Substitutions in a nanobody modelled against antitoxin HipB

The nanobody covers a mostly helical surface of antitoxin HipB, from Gammaproteobacteria. A helix near the target's N-terminus presents charged, polar and aromatic side chains, and neighbouring segments add leucines and acidic residues.

Target sequence: MVITTAKMLSHVIREFRYQGDLSQTDVAKLSGTTQARISAFENEPERTKLETLFKILAGLELELIVQPRKKSSDTARSIKEPTATYDDDEAW

Starting nanobody: EVQLVESGGGVVQPGGSLRLSCAASGFTKRVYSLYWYRQAAGIERELIASIDIYDEAFYVDSVKGRFTISRDNSENTMYLQMNSLRAEDTGLYYCTAIRYTLRAGVSASTTEYWGQGTLVTVSS

Every structure and binding outcome here is computed, and none is measured. Numbering runs sequentially along each chain, without an antibody scheme. Each variant is made from, and compared with, the best design so far, called the reference.

1. Problem: Does Val31Tyr/Tyr35Leu reduce binding to the target? Solution: Yes, predicted binding falls sharply. In the binder's CDR1 loop, Val31 grazes target Tyr18 and Tyr35 rests against target Met1. The variant cannot be placed reliably on HipB. Crowding at 31 or the loss of a ring at 35 could be responsible, but the pair does not separate them.

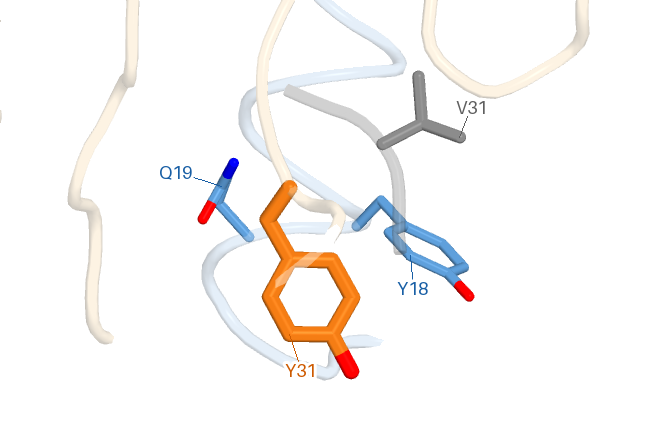
Val31Tyr beside target Tyr18 and Gln19, with the old side chain gray, the new one orange and target residues blue. Here and below, any dashes link polar atoms that lie close in one sampled model; the text goes by what most predictions agree on, which may be fewer bonds.

2. Problem: Suppose Arg99Thr were introduced into the binder. What would happen to its binding? Solution: It would probably weaken greatly. Arg99, in CDR3, only brushes target Gln19, yet with a short, neutral threonine no dependable complex emerges. So light a contact does not explain the loss.

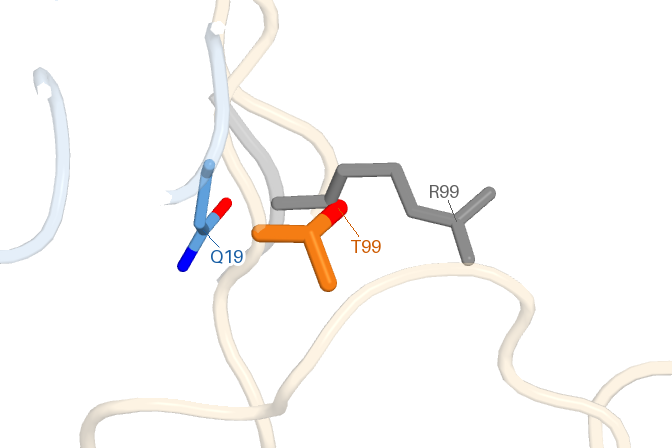
Arg99Thr near target Gln19, with the variant laid onto the earlier design's pose.

3. Problem: Would you expect Ile53Thr to push affinity up or down? Solution: Down, and a long way, in the prediction. Ile53 of CDR2 lies against target Glu15, while the variant has no trustworthy placement. Threonine keeps isoleucine's branching but is smaller and polar, so this spot may prefer a nonpolar side chain.

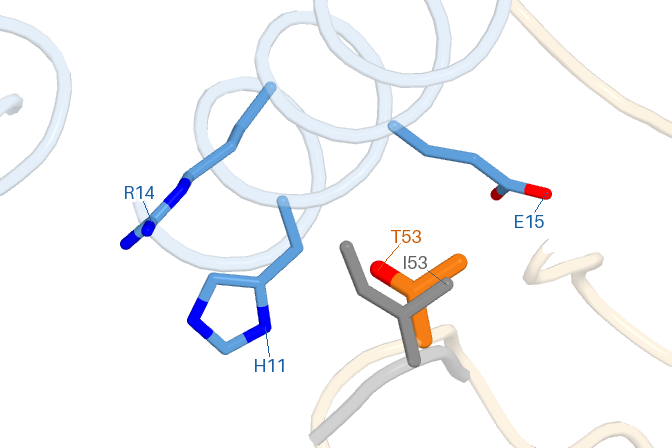
Ile53Thr near target His11, Arg14 and Glu15, with the variant laid onto the earlier design's pose.

4. Problem: What's the binding outcome of Ile98Val/Ala108Tyr? Solution: A large predicted reduction. Both CDR3 residues make backbone hydrogen bonds, Ile98 to target Gln19 and Ala108 to target Glu61, against which it also nestles. The variant's pose is unresolved. Tyrosine may be too bulky for alanine's place, although shortening residue 98 could also matter.

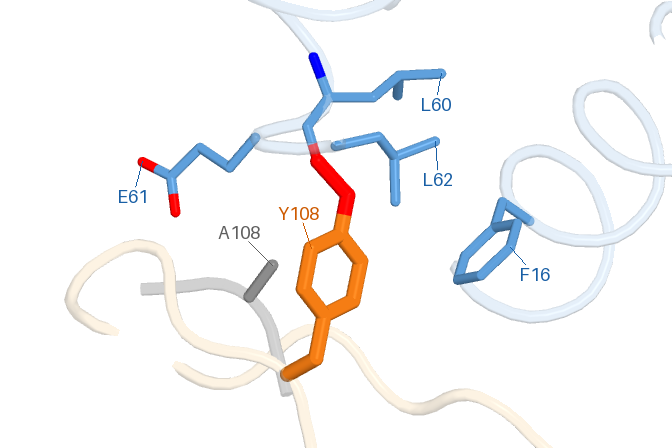
Ala108Tyr with target Phe16, Leu60, Glu61 and Leu62.

5. Problem: Does Tyr32Pro/Arg99Ile strengthen the binder's hold on the target? Solution: Yes, modelled binding strengthens. In CDR1, Tyr32 leans on target Gln19, whereas proline only skims target Glu15 and Gln19. Ile99 touches that glutamine as lightly as arginine does. The pose shifts, letting binder Lys29 hydrogen-bond to the backbone of target Gln19 and binder Glu56 pack against target Lys7. Proline may help shape the loop, but neither substitution earns the credit alone. This variant becomes the reference.

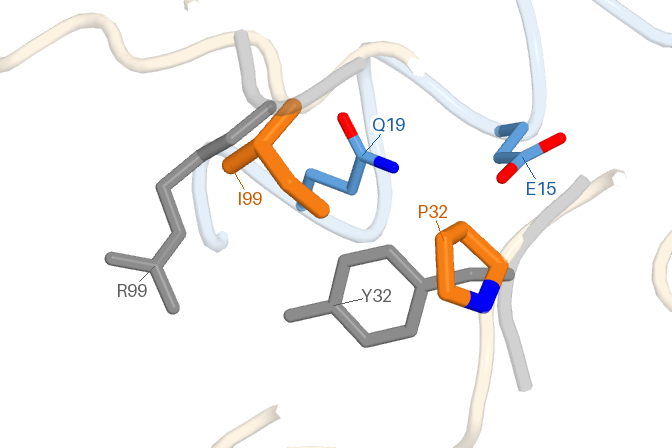
Tyr32Pro/Arg99Ile beside target Glu15 and Gln19.

6. Problem: After Lys29Arg, how well does this binder bind? Solution: Probably about as well as before. Arginine preserves this CDR1 position's charge and its salt bridge to target Asp21, but gives up packing with target Tyr18 and the bond to the target's Gln19 backbone. As the pose moves, binder Ile98 also loses its backbone bond to that glutamine. These losses seem to cost little, and the reference keeps lysine.

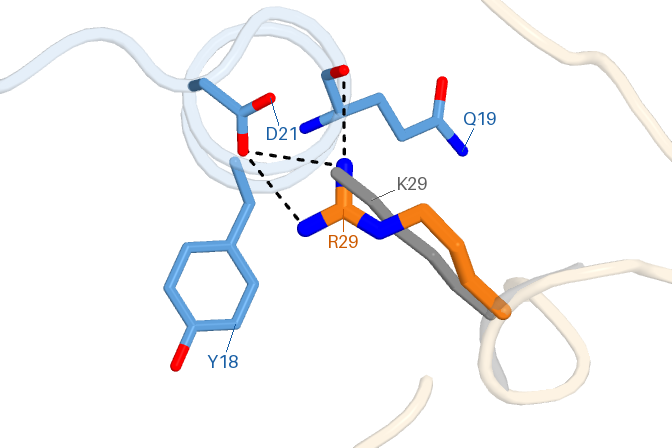
Lys29Arg with target Tyr18, Gln19 and Asp21.

7. Problem: Does Tyr100Phe/Ser107Arg reduce binding? Solution: No, predicted binding holds. In CDR3, Phe100 retains tyrosine's packing against target Phe16 and its backbone bond to target Gln19. It loses the hydrogen bond to the backbone of target Leu60 and, in a shifted pose, packs against that leucine instead of target Leu62. Residue 107 hardly meets target Glu61 either way. The ring may matter more than its hydroxyl. Neither substitution is kept.

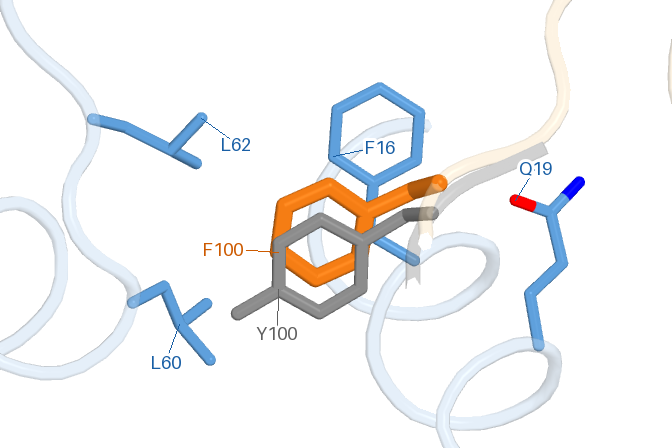
Tyr100Phe among target Phe16, Gln19, Leu60 and Leu62.

8. Problem: Suppose Ser107Pro were introduced. What would happen to binding? Solution: It would likely improve. The pose shifts, but serine and proline both merely graze target Glu61, so direct contacts offer no explanation. Proline restricts the backbone and may hold CDR3 in a suitable shape. Pro107 joins the reference.

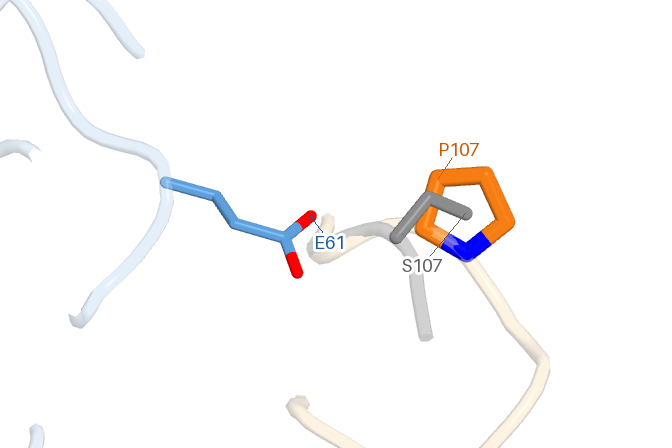
Ser107Pro beside target Glu61, with the old binder laid onto the new pose.

9. Problem: In your opinion, does Ala108Val push affinity up or down? Solution: Steeply down, by the computation. Ala108 sits against target Glu61 and bonds to it through the backbone, and with valine no credible arrangement is found. Since the tyrosine in variant 4 also accompanies a large loss, this close approach probably leaves little room beyond a methyl group.

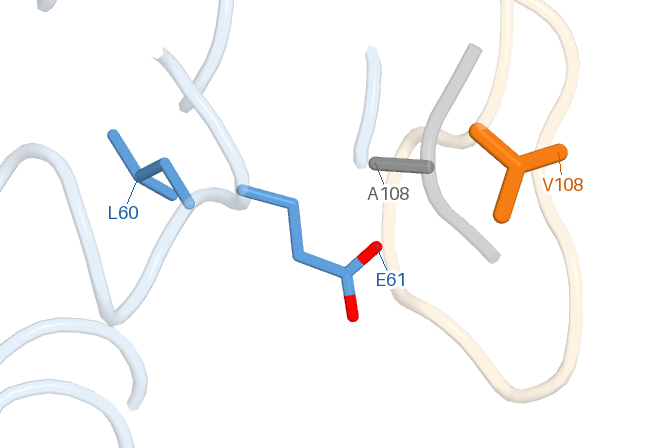
Ala108Val next to target Leu60 and Glu61.

10. Problem: What's the binding outcome of Tyr35Asn/Ile99Pro? Solution: A severe reduction in predicted binding. In the reference, Tyr35 packs against target Met1 and Ile99 brushes target Gln19, but the variant's contacts are too uncertain to read. As in variant 1, removing the ring at 35 may cost nonpolar packing. Proline could equally distort CDR3 between two residues that make backbone bonds to the target.

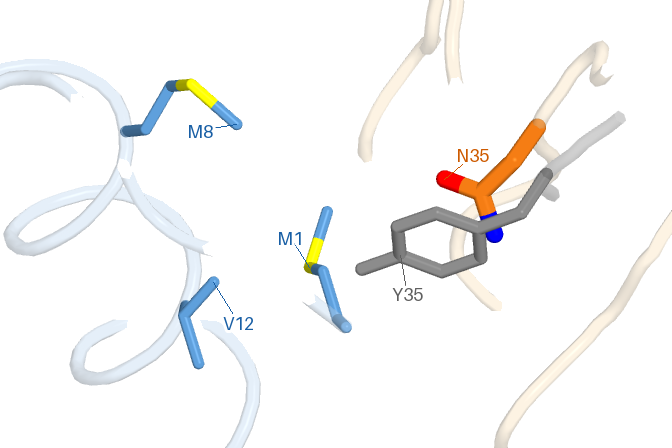
Tyr35Asn with target Met1, Met8 and Val12.

11. Problem: Does Thr110Asn strengthen the binder's hold? Solution: No, modelled binding gets weaker. Thr110 of CDR3 has no steady target partner, while asparagine just reaches target Phe16, and the shifted pose brings binder Leu102 against target Glu61. Those added contacts do not account for the decline. Perhaps the branched threonine supports the loop's own structure.

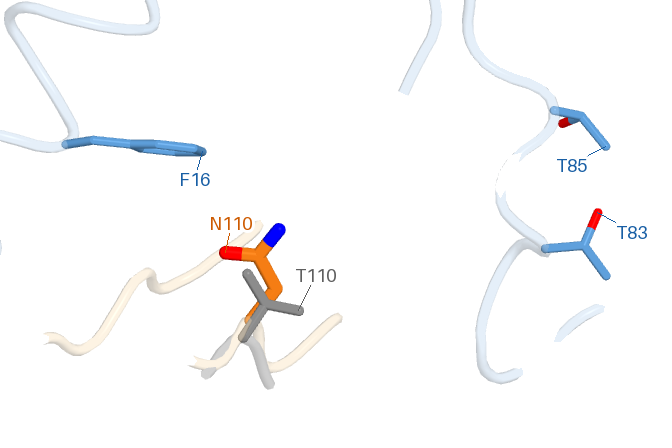
Thr110Asn with target Phe16, Thr83 and Thr85.

12. Problem: After Pro32Tyr/Glu112Leu, how well does the nanobody bind? Solution: Probably less well than before. Tyr32 regains its packing against target Gln19, and CDR3 residue 112 has no lasting target contact in either form. In the altered pose, binder Leu102 settles against target Leu60 and Glu61, while binder Glu56 stops packing with target Lys7. The result fits a preference for proline at 32, though the change at 112 prevents a firm conclusion.

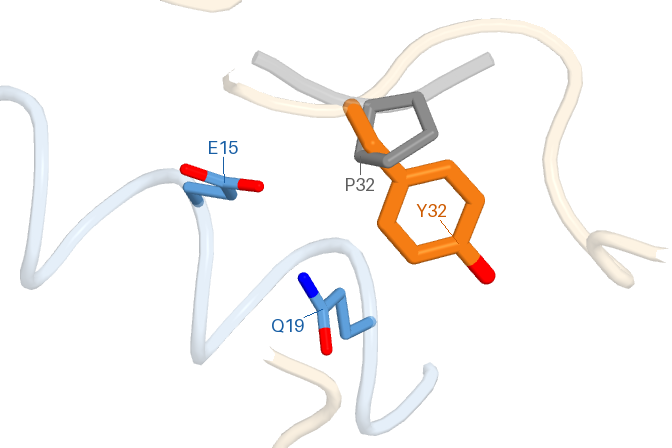
Pro32Tyr beside target Glu15 and Gln19.

13. Problem: Does Asp52Asn/Tyr100Asn reduce binding? Solution: Yes, it is predicted to reduce it greatly. Asp52 of CDR2 packs against and hydrogen-bonds to target His11, and Tyr100 lies against target Phe16 and Leu62. The variant yields no convincing complex. A small amide seems poorly suited to that hydrophobic patch, but losing the charge at 52 may contribute.

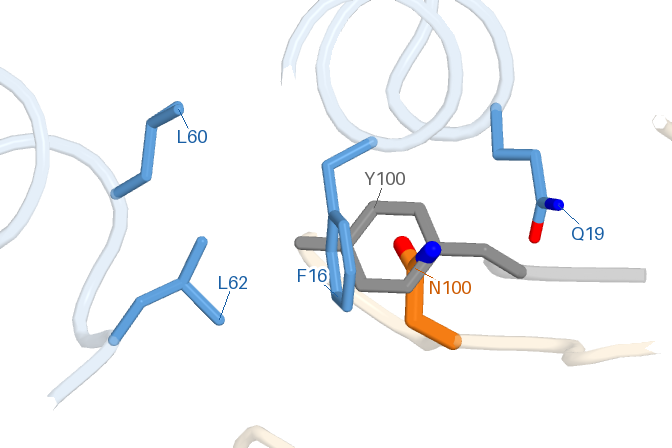
Tyr100Asn among target Phe16, Gln19, Leu60 and Leu62.

14. Problem: Suppose the binder carried Tyr100Met/Pro107Arg. What would happen to its binding? Solution: It would probably become much weaker. The pose shifts, and Met100 still meets target Phe16, Gln19 and Leu62 but lacks the bond to the target's Leu60 backbone. Arg107 gains a salt bridge to target Glu61, and binder Leu102 gains packing with target Leu22. Apparently these cannot make up for losing the tyrosine, the proline or both.

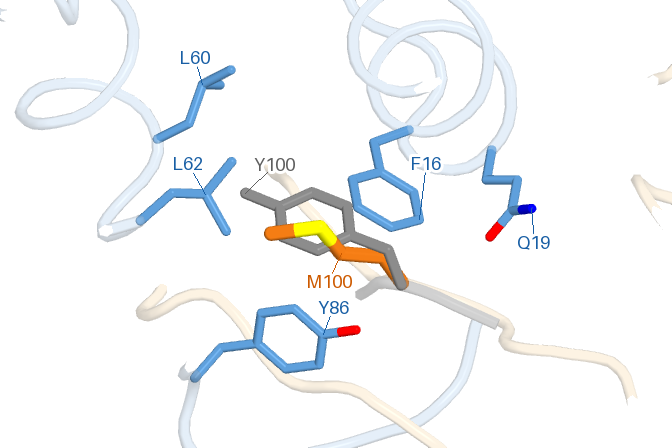
Tyr100Met with target Phe16, Gln19, Leu60, Leu62 and Tyr86.

15. Problem: Which way would you say Tyr100Val pushes affinity? Solution: Far down, the prediction says. Here Tyr100 is replaced alone, and the nanobody no longer finds a well-defined position. Valine is probably too short to span target Phe16 and Leu62, and it has no hydroxyl to offer the backbone of target Leu60. Set beside the phenylalanine of variant 7, this suggests a need for a large aromatic side chain.

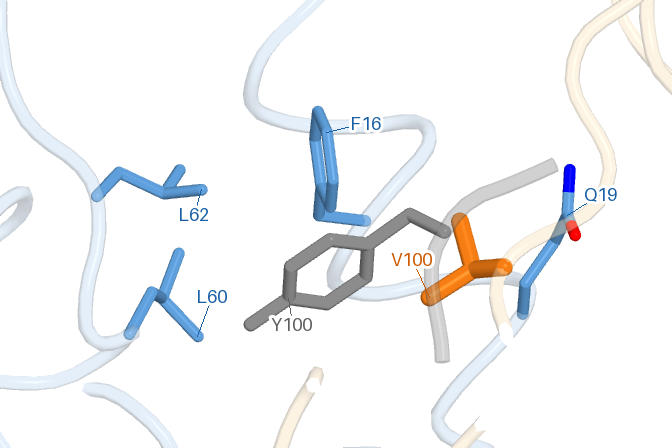
Tyr100Val among target Phe16, Gln19, Leu60 and Leu62.

16. Problem: What's the binding outcome of Leu102Lys/Glu112Ser? Solution: A predicted improvement. In the reference's CDR3, Leu102 only skims target Gly20, Leu22, Leu30, Leu60 and Glu61. Lysine packs against target Leu30 and forms a salt bridge with target Glu61, so its long hydrocarbon stem and charged tip seem to suit this mixed surface. With the pose shifted, binder Tyr100 adds packing with target Gln19, while CDR2 loses some contacts with target His11, Arg14 and Glu15. Residue 112 still has no steady partner, though it could act indirectly. Both substitutions enter the reference.

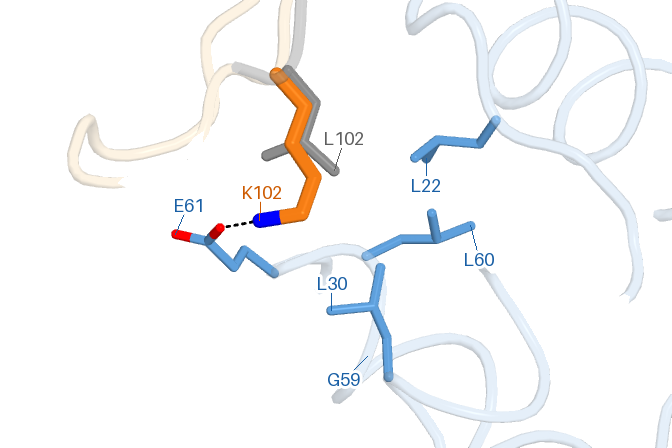
Leu102Lys with target Leu22, Leu30, Gly59, Leu60 and Glu61.

17. Problem: Does Asp52Asn/Ile53Lys tighten the hold on HipB? Solution: No, computed binding weakens. Residue 52 trades its hydrogen bond to target His11 for faint contacts with target Glu15 and Tyr18, and residue 53 loses its light touch on that glutamate. The binder moves, so that its Ser50 bonds to target His11 and its Leu47 meets target Met8, but its Lys29 loses bonds to target Gln19 and Asp21. Making CDR2 more positive near target Arg14 may be unfavorable.

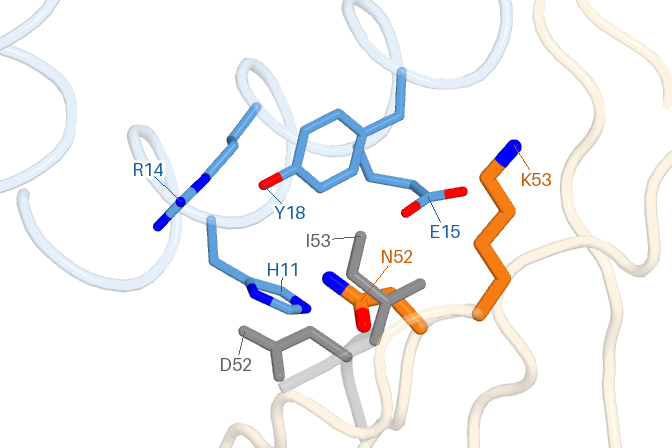
Asp52Asn/Ile53Lys with target His11, Arg14, Glu15 and Tyr18.

18. Problem: After Glu56Asp/Lys102Leu, how well does this binder bind? Solution: Probably less well. In a shifted pose, the shorter Asp56 of CDR2 still lies against target His11 but loses the salt bridge to target Lys7. Leu102 packs against target Glu61, giving up lysine's salt bridge there and its packing with target Leu30. Either broken charge pair could explain the decline.

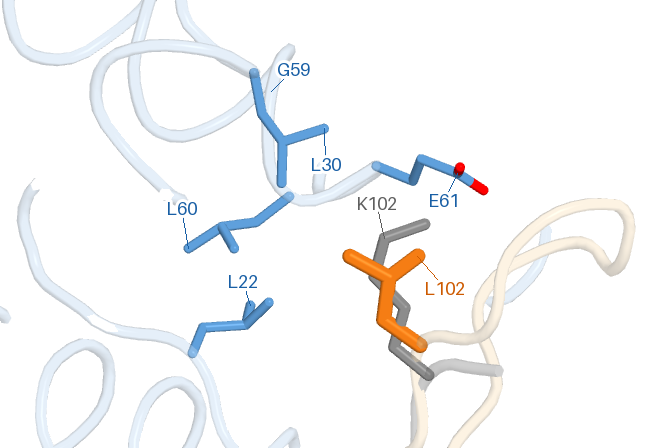
Lys102Leu with target Leu22, Leu30, Gly59, Leu60 and Glu61.

19. Problem: Does Lys29Ile reduce binding? Solution: No, binding is expected to hold. Isoleucine abandons lysine's contacts with target Tyr18, Gln19 and Asp21. As the pose adjusts, binder Ile53 again packs against target Glu15, binder Tyr54 regains a hydrogen bond to target Arg14, and binder Tyr100 swaps packing with target Gln19 for target Gly20. These changes may offset the loss. The reference retains Lys29.

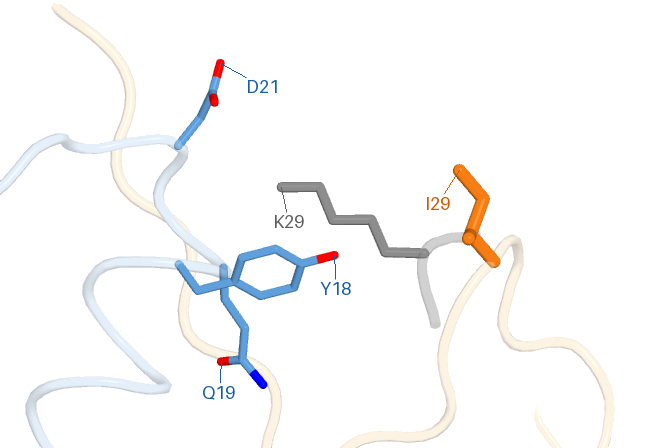
Lys29Ile with target Tyr18, Gln19 and Asp21.

The best design overall is variant 16, which carries Tyr32Pro/Arg99Ile/Leu102Lys/Ser107Pro/Glu112Ser. It is predicted to bind far better than the start, and its interface is modelled with moderate confidence.

Final sequence: EVQLVESGGGVVQPGGSLRLSCAASGFTKRVPSLYWYRQAAGIERELIASIDIYDEAFYVDSVKGRFTISRDNSENTMYLQMNSLRAEDTGLYYCTAIIYTKRAGVPASTTSYWGQGTLVTVSS

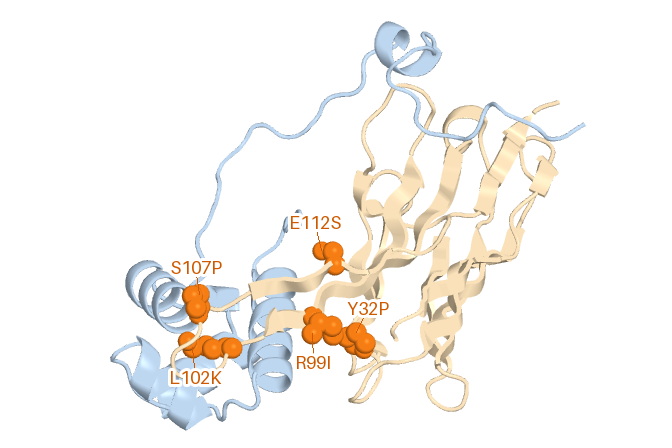
The whole final complex, with the target pale blue, the binder pale orange and side chains that differ from the start as orange spheres.

What, then, does HipB want from a binder? In CDR3, the predictions favor an aromatic ring at 100 against target Phe16 and Leu62, proline at 107, and a small alanine at 108 beside target Glu61, with backbone bonds from 98 and 100 to target Gln19. They also favor lysine at 102, reaching target Leu30 and Glu61, and proline at 32 with isoleucine at 99, although that evidence comes from paired substitutions.

Along the target's N-terminal region, the favored binder keeps a nonpolar Ile53. Less certainly, it benefits from Tyr35 on target Met1, Asp52 at target His11, and Glu56, long enough to reach target Lys7. Binder position 29 tolerates change despite its contacts. The predictions argue against enlarging 108, removing the ring at 100, and placing threonine at 53 or 99 or asparagine at 110.